# A nanobody against an anti-sigma factor antagonist

The target was an anti-sigma factor antagonist from Anaerolineales.

Target sequence: MELRTRYFNDVAILSVNGRLDAASSPEFTQMATEQMDAGYGRLVIDLKKVDFLSSAGIKALVQITQHSRQQGGDLRIANVRGQIKQVINLAGLHTVIKVYPNVVGATASYFPGPIPGP

Starting nanobody, numbered sequentially rather than by an antibody scheme: QVQLQESGGGLVQAGGSLRLSCAASGHTLSDYVMGWFRQAPGKEREFVGAIHRRGRVSSYADSVKDRFTISRDNAKNTVYLEMNNLKPEDTAVYYCAALRGGLYELDNESDYDYWGQGTQVTVSS

Computed backbone of the complex, before any changes:
């Protein structure tokens, strides 16, 4: 599993490449927690390059979301398609975590109305 | 406009320590991500580390992790790079940079809006 972190203002965007499973979930959780500790309580998890999502990965997403909400933030999931979409639907994850078609939409969801310009 | 000025560079023996300062004029640095980059002779400029906006938490390149510390003094509008256990391979011109916002990566120099002139650090064996 490889993680890439980007930011839009106070939003942290975590792009996951590979598997989100029992072996990789501890590292993923640690990275997400580090973003929240750094002041990025508003998270976007980009699943575009995730090729496997296990029950351990789903549990990690739920726990991170609960942690973020306890600090006044939230978590969005983006780029859910193919088999990952089926896993998320079967687990009912979309009923507890907001899902968006892409990172731009997920990120924009934290800024209601027109985005303030320079 | 933000103007950045590094200071504190110089010659130091291997194993030694040095603290660089990056003072800003214009407006407050607390709303900016502040990064440190370095360029050794004949090499591309590389990311050293950055301190997140408003926070005290920093992120570092693997090559300097546990030896370098970035801190911020909002009262003096200054960011510091504290370098410990210096090695000859740390010899470089060190630059501070400020990143206002938008979409960015901490280690992507193209995302930084304002740059200092650099300060030379030379580590002798």
């Amino acid at each position: 599993m490889e993680l890439r972190t980007r930011y839009f203002n106070d939003v942290a965007i975590l792009s996951v490449n590979g598997r989100l499973d029992a072996a990789s979930s501890p590292e993923f959780t640690q990275m997400a927690t580090e973003q929240m500790d750094a002041g990025y309580g508003r998270l976007v998890i980009d699943l575009k390059k995730v090729d496997f999502l296990s029950s351990a990965g789903i549990k990690a997403l739920v726990q991170i979301t609960q942690h973020s909400r306890q600090q006044g933030g939230d978590l969005r999931i983006a780029n859910v398609r193919g088999q990952i979409k089926q896993v998320i639907n079967l687990a009912g994850l979309h009923t507890v975590i907001k899902v968006y078609p892409n990172v731009v939409g997920a990120t924009a969801s934290y800024f209601p109305g027109p985005i303030p310009g320079p | 406009q933000v103007q950045l000025q590094e200071s504190g560079g110089g010659l130091v023996q291997a194993g030694g320590s040095l603290r660089l300062s990056c003072a800003a004029s214009g407006h407050t640095l607390s709303d900016y991500v502040m990064g440190w980059f370095r360029q050794a002779p004949g090499k591309e400029r590389e990311f050293v580390g950055a301190i997140h906006r408003r926070g005290r938490v920093s992120s570092y390149a693997d090559s300097v992790k546990d030896r370098f510390t970035i801190s911020r003094d909002n009262a003096k509008n200054t960011v510091y790079l504290e370098m410990n256990n210096l090695k000859p391979e740390d010899t470089a011109v060190y630059y501070c940079a400020a990143l206002r916002g938008g979409l960015y990566e901490l280690d992507n120099e193209s995302d930084y809006d304002y740059w200092g002139q650099g300060t030379q650090v030379t580590v002798s064996s």

All structures and outcomes described here were computed predictions, not laboratory measurements.

## CDR3 along the target strand

The first mutant carried E105R in the binder's CDR3 and was predicted to be tolerated, with no real gain or loss. E105 had formed a salt bridge with target R4 and rested against target R6. Arginine kept the R6 contact but put a positive charge beside R4. Since charge reversal made so little difference, the salt bridge probably contributed little. The starting design was retained.

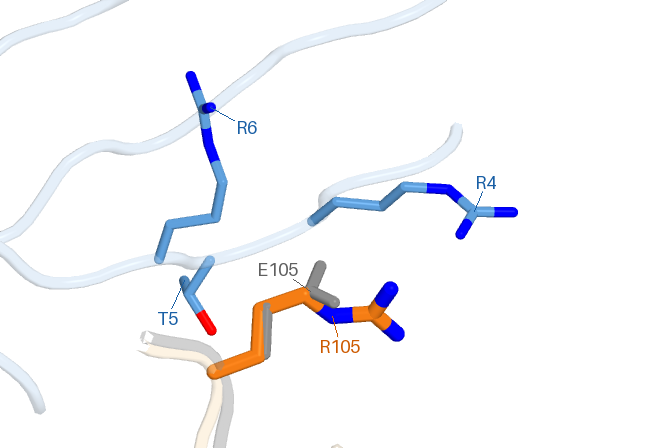
E105R, with the old side chain in gray, the new one in orange, and target R4, T5 and R6 in blue. Dashes in these pictures mark polar contacts in a single prediction; the discussion ignores those that don't recur across predictions.

Next, L103G and Y104N together were computed to be highly unfavorable. Binder L103 had only grazed target Y7, F8 and I13. Binder Y104 had lain against Y7, paired with its backbone, and hydrogen-bonded to target Y40 and the backbone of target N9. The mutant could not be placed reliably on the target. Removing adjacent bulky side chains may have cost too much packing surface, but their effects could not be separated.

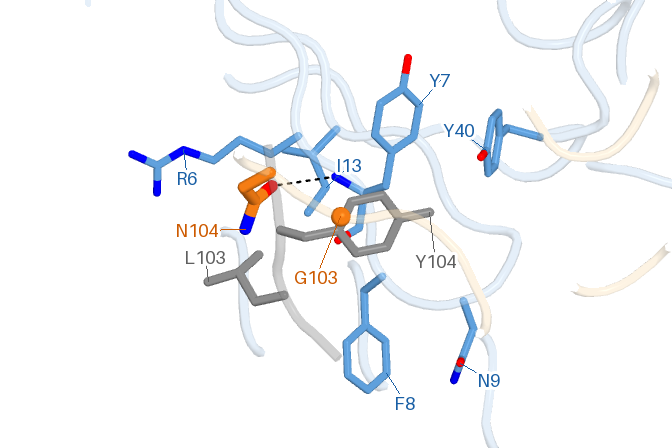
L103G and Y104N, with target Y7, F8, N9, I13 and Y40.

The pair G102L and Y104E was predicted to be severely damaging. Binder G102 had used its backbone to hydrogen-bond with target N9, next to the contacts of Y104, and the mutant had no dependable binding geometry. Leucine may have strained the loop, and glutamate may have been a poor partner for the ring of target Y7. Neither pair of substitutions was kept.

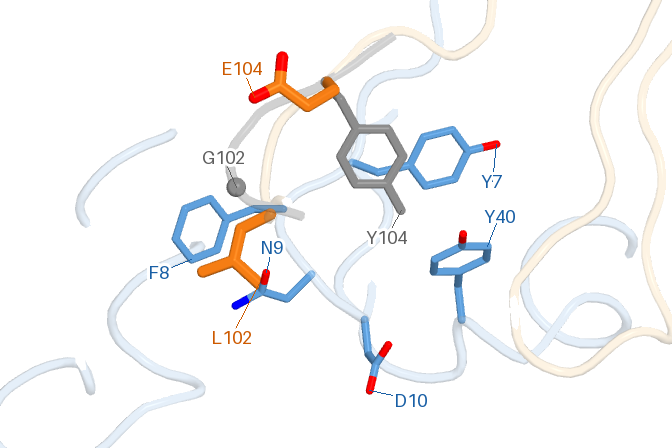
G102L and Y104E overlaid on the earlier design's pose, near target Y7, F8, N9 and Y40.

Combining L29I with Y104F was expected to help. Binder position 29, in CDR1, made no persistent target contact with either side chain. F104 kept the packing and backbone pairing with target Y7 while giving up the hydrogen bonds to target N9 and Y40. The tyrosine hydroxyl thus appeared dispensable, although the gain could not be assigned to either substitution. This mutant became the best design so far.

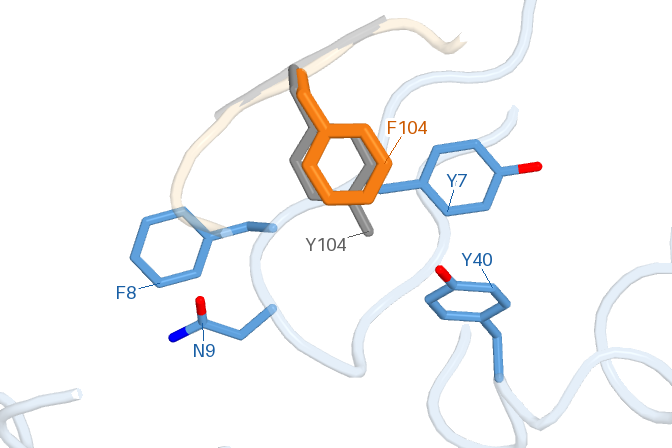
Y104F beside target Y7, F8, N9 and Y40.

## The center of CDR3, facing target Y7 and F8

On that background, L103W was predicted to be strongly advantageous. Where leucine had merely brushed the surface, tryptophan packed against target F8, I13, V103, V104, T107, I115, G117 and P118, and hydrogen-bonded to the backbone of target P116. Binder R53 also recovered a hydrogen bond to the backbone of target N9 that the starting design had made.

The large indole ring apparently filled a mostly nonpolar pocket between the target's strands, a helix and its C-terminal loop. Its NH group also offered a hydrogen-bond donor that the leucine side chain lacked. W103 was carried forward.

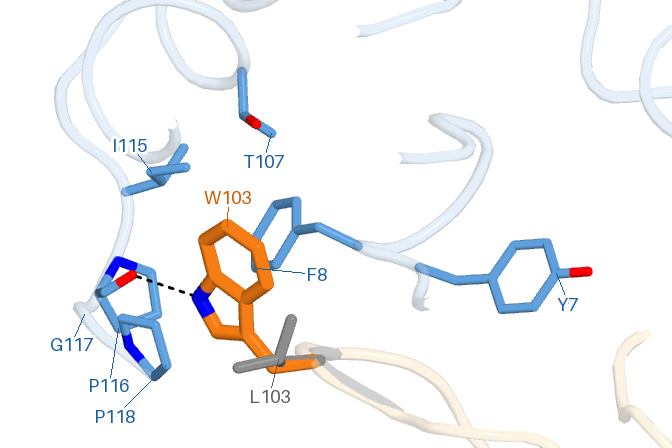
L103W among target F8, T107, I115, P116, G117 and P118.

A mutant with W103F and F104Y was expected to hurt greatly relative to the best design so far. Binder F103 reached only target F8 and I13, leaving the helix and C-terminal loop behind. Y104 restored the hydrogen bonds to target N9 and Y40, but binder R53 lost its bond to N9 and binder V57 its contact with target D37. An underfilled pocket was a likely cause, though the tyrosine may have contributed.

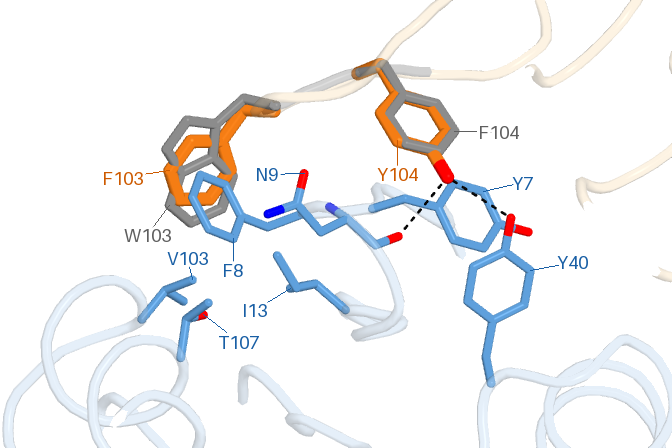
W103F and F104Y, with target Y7, F8, N9, I13, Y40, V103 and T107.

When W103F was paired with G102A, the result was computed to be very unfavorable. Of the tryptophan's partners, phenylalanine kept only target F8. Binder A102 also touched F8 and preserved the backbone pairing with target N9, but the glycine's additional hydrogen bond to N9 disappeared, as did that from binder R53. The smaller ring again seemed inadequate, although it was not tested alone. Both F103 mutants were set aside.

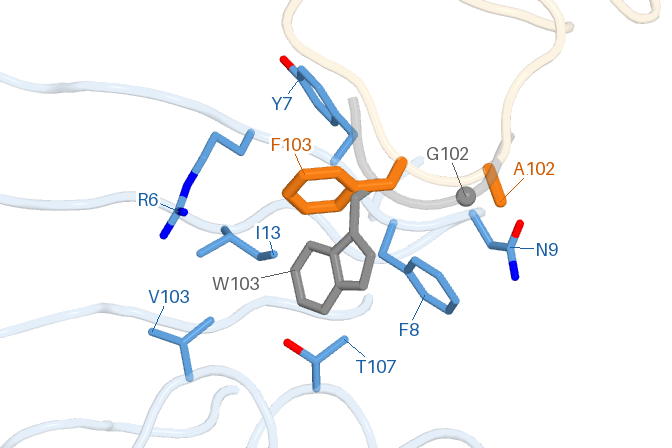
G102A and W103F near target F8, N9, I13, V103 and T107.

The single substitution F104M was predicted to be highly damaging. Methionine maintained the backbone pairing and packing with target Y7 and added contact with target N9. Contacts shifted in the binder's CDR2, however: R53 lost its bond to N9, and V57 left target D37 and A38, while R56 came against A38. A flexible chain probably could not support the surrounding interface as a flat, rigid ring did. F104 stayed.

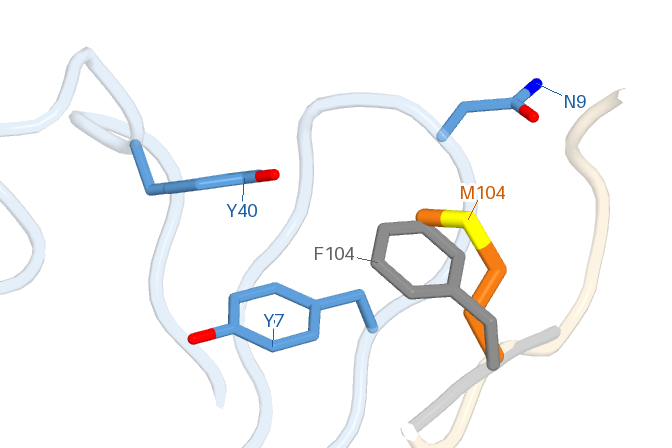
F104M next to target Y7, N9 and Y40.

## CDR1, CDR2 and the adjoining CDR3

Together, M34V in CDR1 and S58A in CDR2 were computed to be favorable. Neither binder position touched the target consistently before or after, so the contacts did not explain the gain. An indirect effect on loop shape was possible. Both substitutions joined the best design so far.

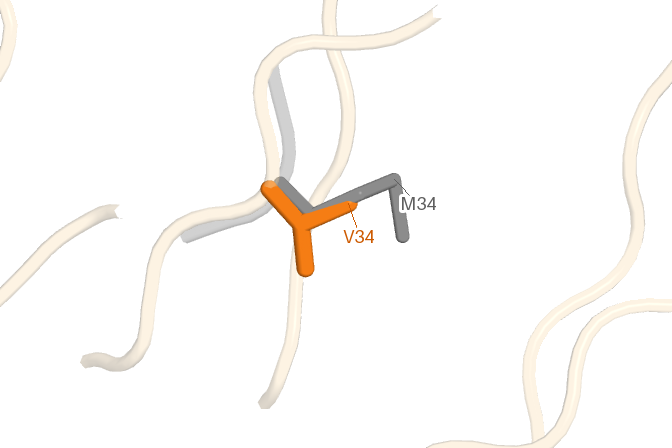
M34V, with no target residue near enough to be drawn.

R53H with E105W was expected to hurt. Histidine lost the arginine's hydrogen bond to the backbone of target N9 and only skimmed N9 and Y40. Tryptophan traded the salt bridge with target R4 for packing along R4, T5 and R6. Because binder position 105 had tolerated arginine, the loss at 53 was a plausible cause, but a cost from tryptophan could not be excluded. The mutant was dropped.

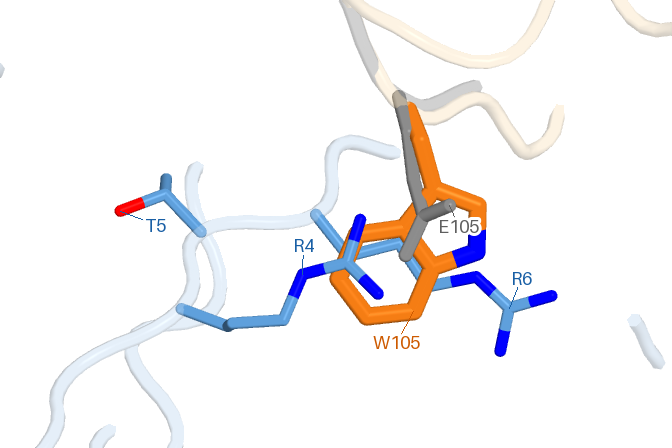
E105W alongside target R4, T5 and R6.

The combination of H52G and W103L was predicted to be severely damaging. Binder H52 had nestled against target Y7, A38 and Y40 and hydrogen-bonded to Y40, while W103 had occupied the pocket beside target F8. No reliable complex emerged for the mutant, presumably because separate anchoring sites were weakened at once. H52 and W103 were retained.

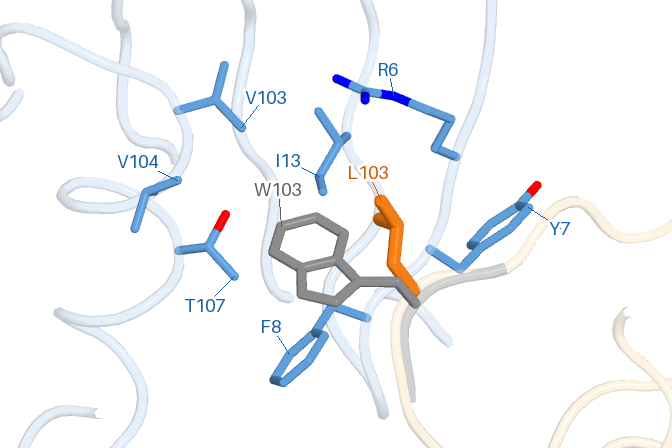
W103L, with target F8, I13, V103, V104 and T107.

## The loops around target N9 and Y7

Introducing G102L and F104V was computed to be strongly unfavorable. Binder L102 touched target F8 and P116 but lacked the glycine's hydrogen bonds to target N9. The new valine kept the backbone pairing with target Y7 but no longer packed against it. Binder H52 also lost contact with target A38, and binder R53 its bond to N9. The added nonpolar contacts apparently could not repay these losses, and the pair was discarded.

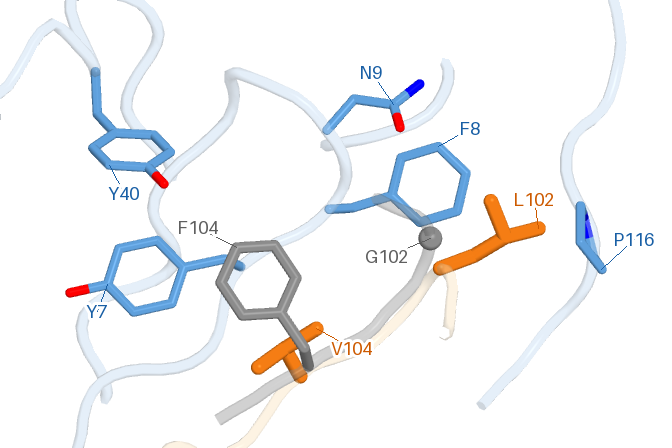
G102L and F104V near target Y7, F8, N9, Y40 and P116.

The mutant bearing G101S and F104H was expected to hurt badly. Binder position 101 still made only glancing contact with target N9, and histidine reproduced the phenylalanine's packing and backbone pairing with target Y7. The contacts therefore offered no explanation. A more polar ring or reduced backbone freedom might have been responsible. Neither substitution was adopted.

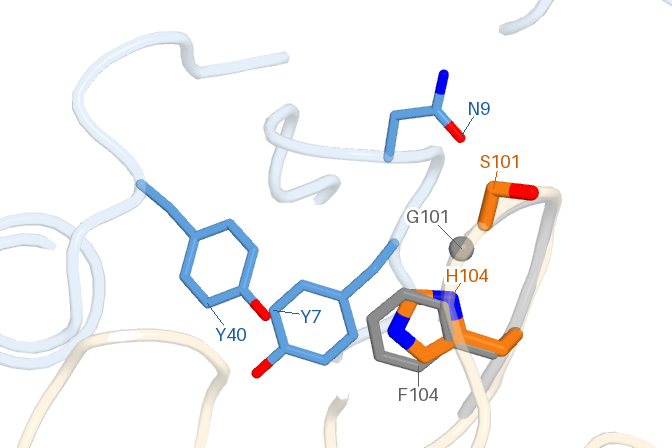
G101S and F104H, with target Y7, N9 and Y40.

On its own, G102S was predicted to be very damaging. Like alanine, serine touched target F8 and kept the backbone pairing with target N9, but lost the additional hydrogen bond to that residue. Binder W103 also lost contact with target I115. Even a small side chain seemed to disturb this turn, consistent with the alanine and leucine mutants. Glycine, with its wider range of backbone angles, remained in place.

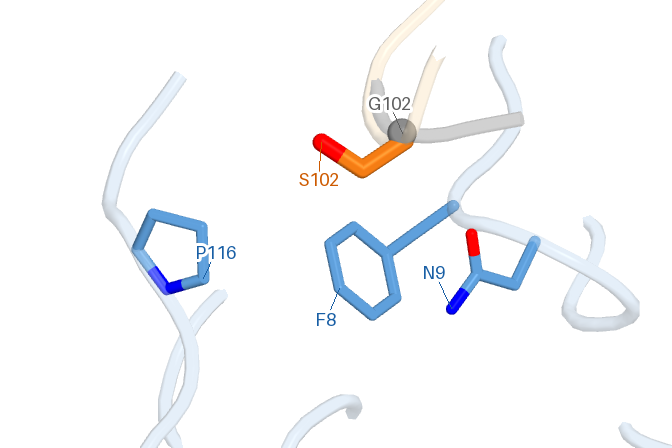
G102S beside target F8, N9 and P116.

L106D was computed to be highly unfavorable. Binder L106 had leaned on target Y7, whereas aspartate found no lasting partner. The nanobody shifted on the target, and its H52 lost contact with target A38. A short, charged side chain was probably ill suited to covering an aromatic surface, and leucine was kept.

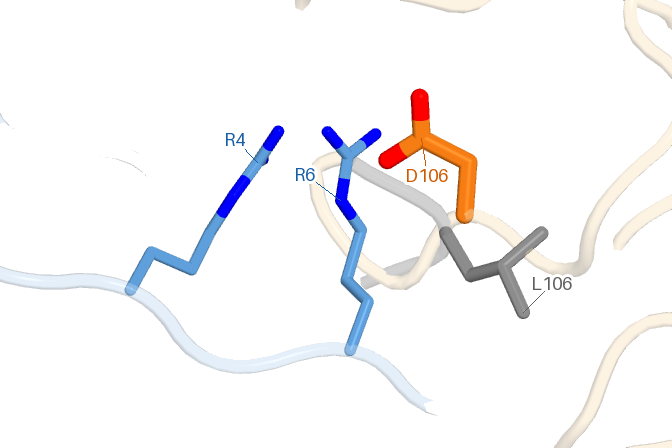
L106D, with the old binder overlaid on the new pose and target R4 and R6 shown.

Pairing R53Y with L106F was predicted to be strongly damaging. Binder F106 packed against target Y40 as well as Y7, but Y53 lost the hydrogen bond to the backbone of target N9 and made only faint contact with N9 and Y40. Binder W103 also parted from target I115. Either the loss of arginine or the extra bulk at 106 could have accounted for the result, and the pair was not carried forward.

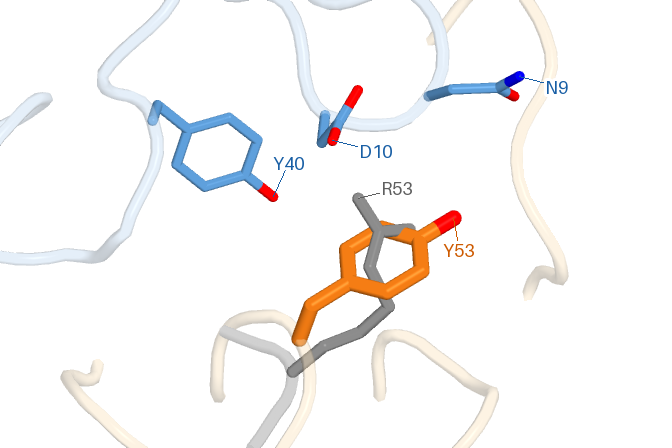
R53Y near target N9, D10 and Y40.

The substitution G101I was expected to hurt. Isoleucine packed against target N9, which glycine had scarcely reached, so lost contacts could not explain the result. A branched side chain may have restricted the binder's loop just ahead of G102 and W103. The best design so far was unchanged.

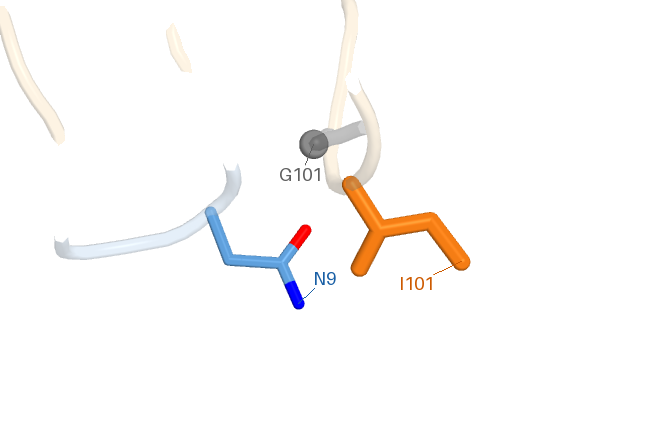
G101I next to target N9.

## The whole interface

The best design overall carried L29I, M34V, S58A, L103W and Y104F. This combination was predicted to be strongly advantageous over the starting nanobody, and its interface was modeled with confidence.

Final sequence: QVQLQESGGGLVQAGGSLRLSCAASGHTISDYVVGWFRQAPGKEREFVGAIHRRGRVASYADSVKDRFTISRDNAKNTVYLEMNNLKPEDTAVYYCAALRGGWFELDNESDYDYWGQGTQVTVSS

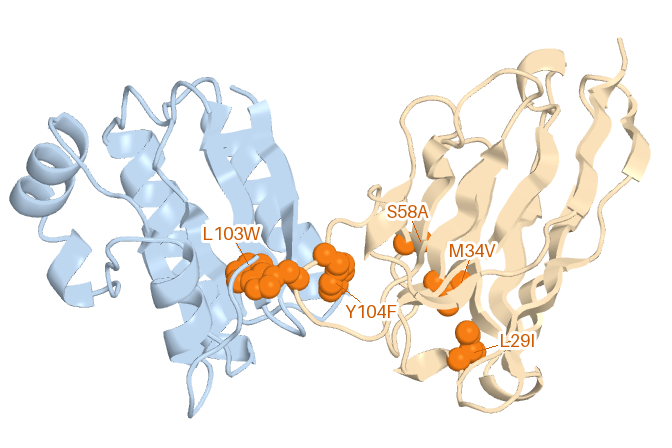
The final complex, with the target in pale blue, the binder in pale orange, and side chains that differ from the start as orange spheres.

The predictions favored a binder built around CDR3 positions 102 to 104. G102 hydrogen-bonded to target N9 through its backbone, and F104 laid a nonpolar aromatic ring against target Y7 while pairing with its backbone. Between them, W103 gave the largest predicted gain, reaching from target F8 and I13 to the helix and C-terminal loop.

Around this core, the favored design kept a hydrophobic L106 on target Y7. In CDR2, it kept H52 against target Y7, A38 and Y40, R53 bonded to the backbone of target N9, and V57 on target A38, although none of these CDR2 residues was tested alone. Binder position 105 accepted either charge.

The predictions argued against adding a side chain at binder position 102, bulk at 101, a flexible chain at 104 or a negative charge at 106. Mutants that included smaller residues at 103, or small or polar ones at 104, also fared poorly. Extra contacts alone were not enough: the predictions favored filling the pocket beside target F8 while preserving the backbone hydrogen bonds to target Y7 and N9.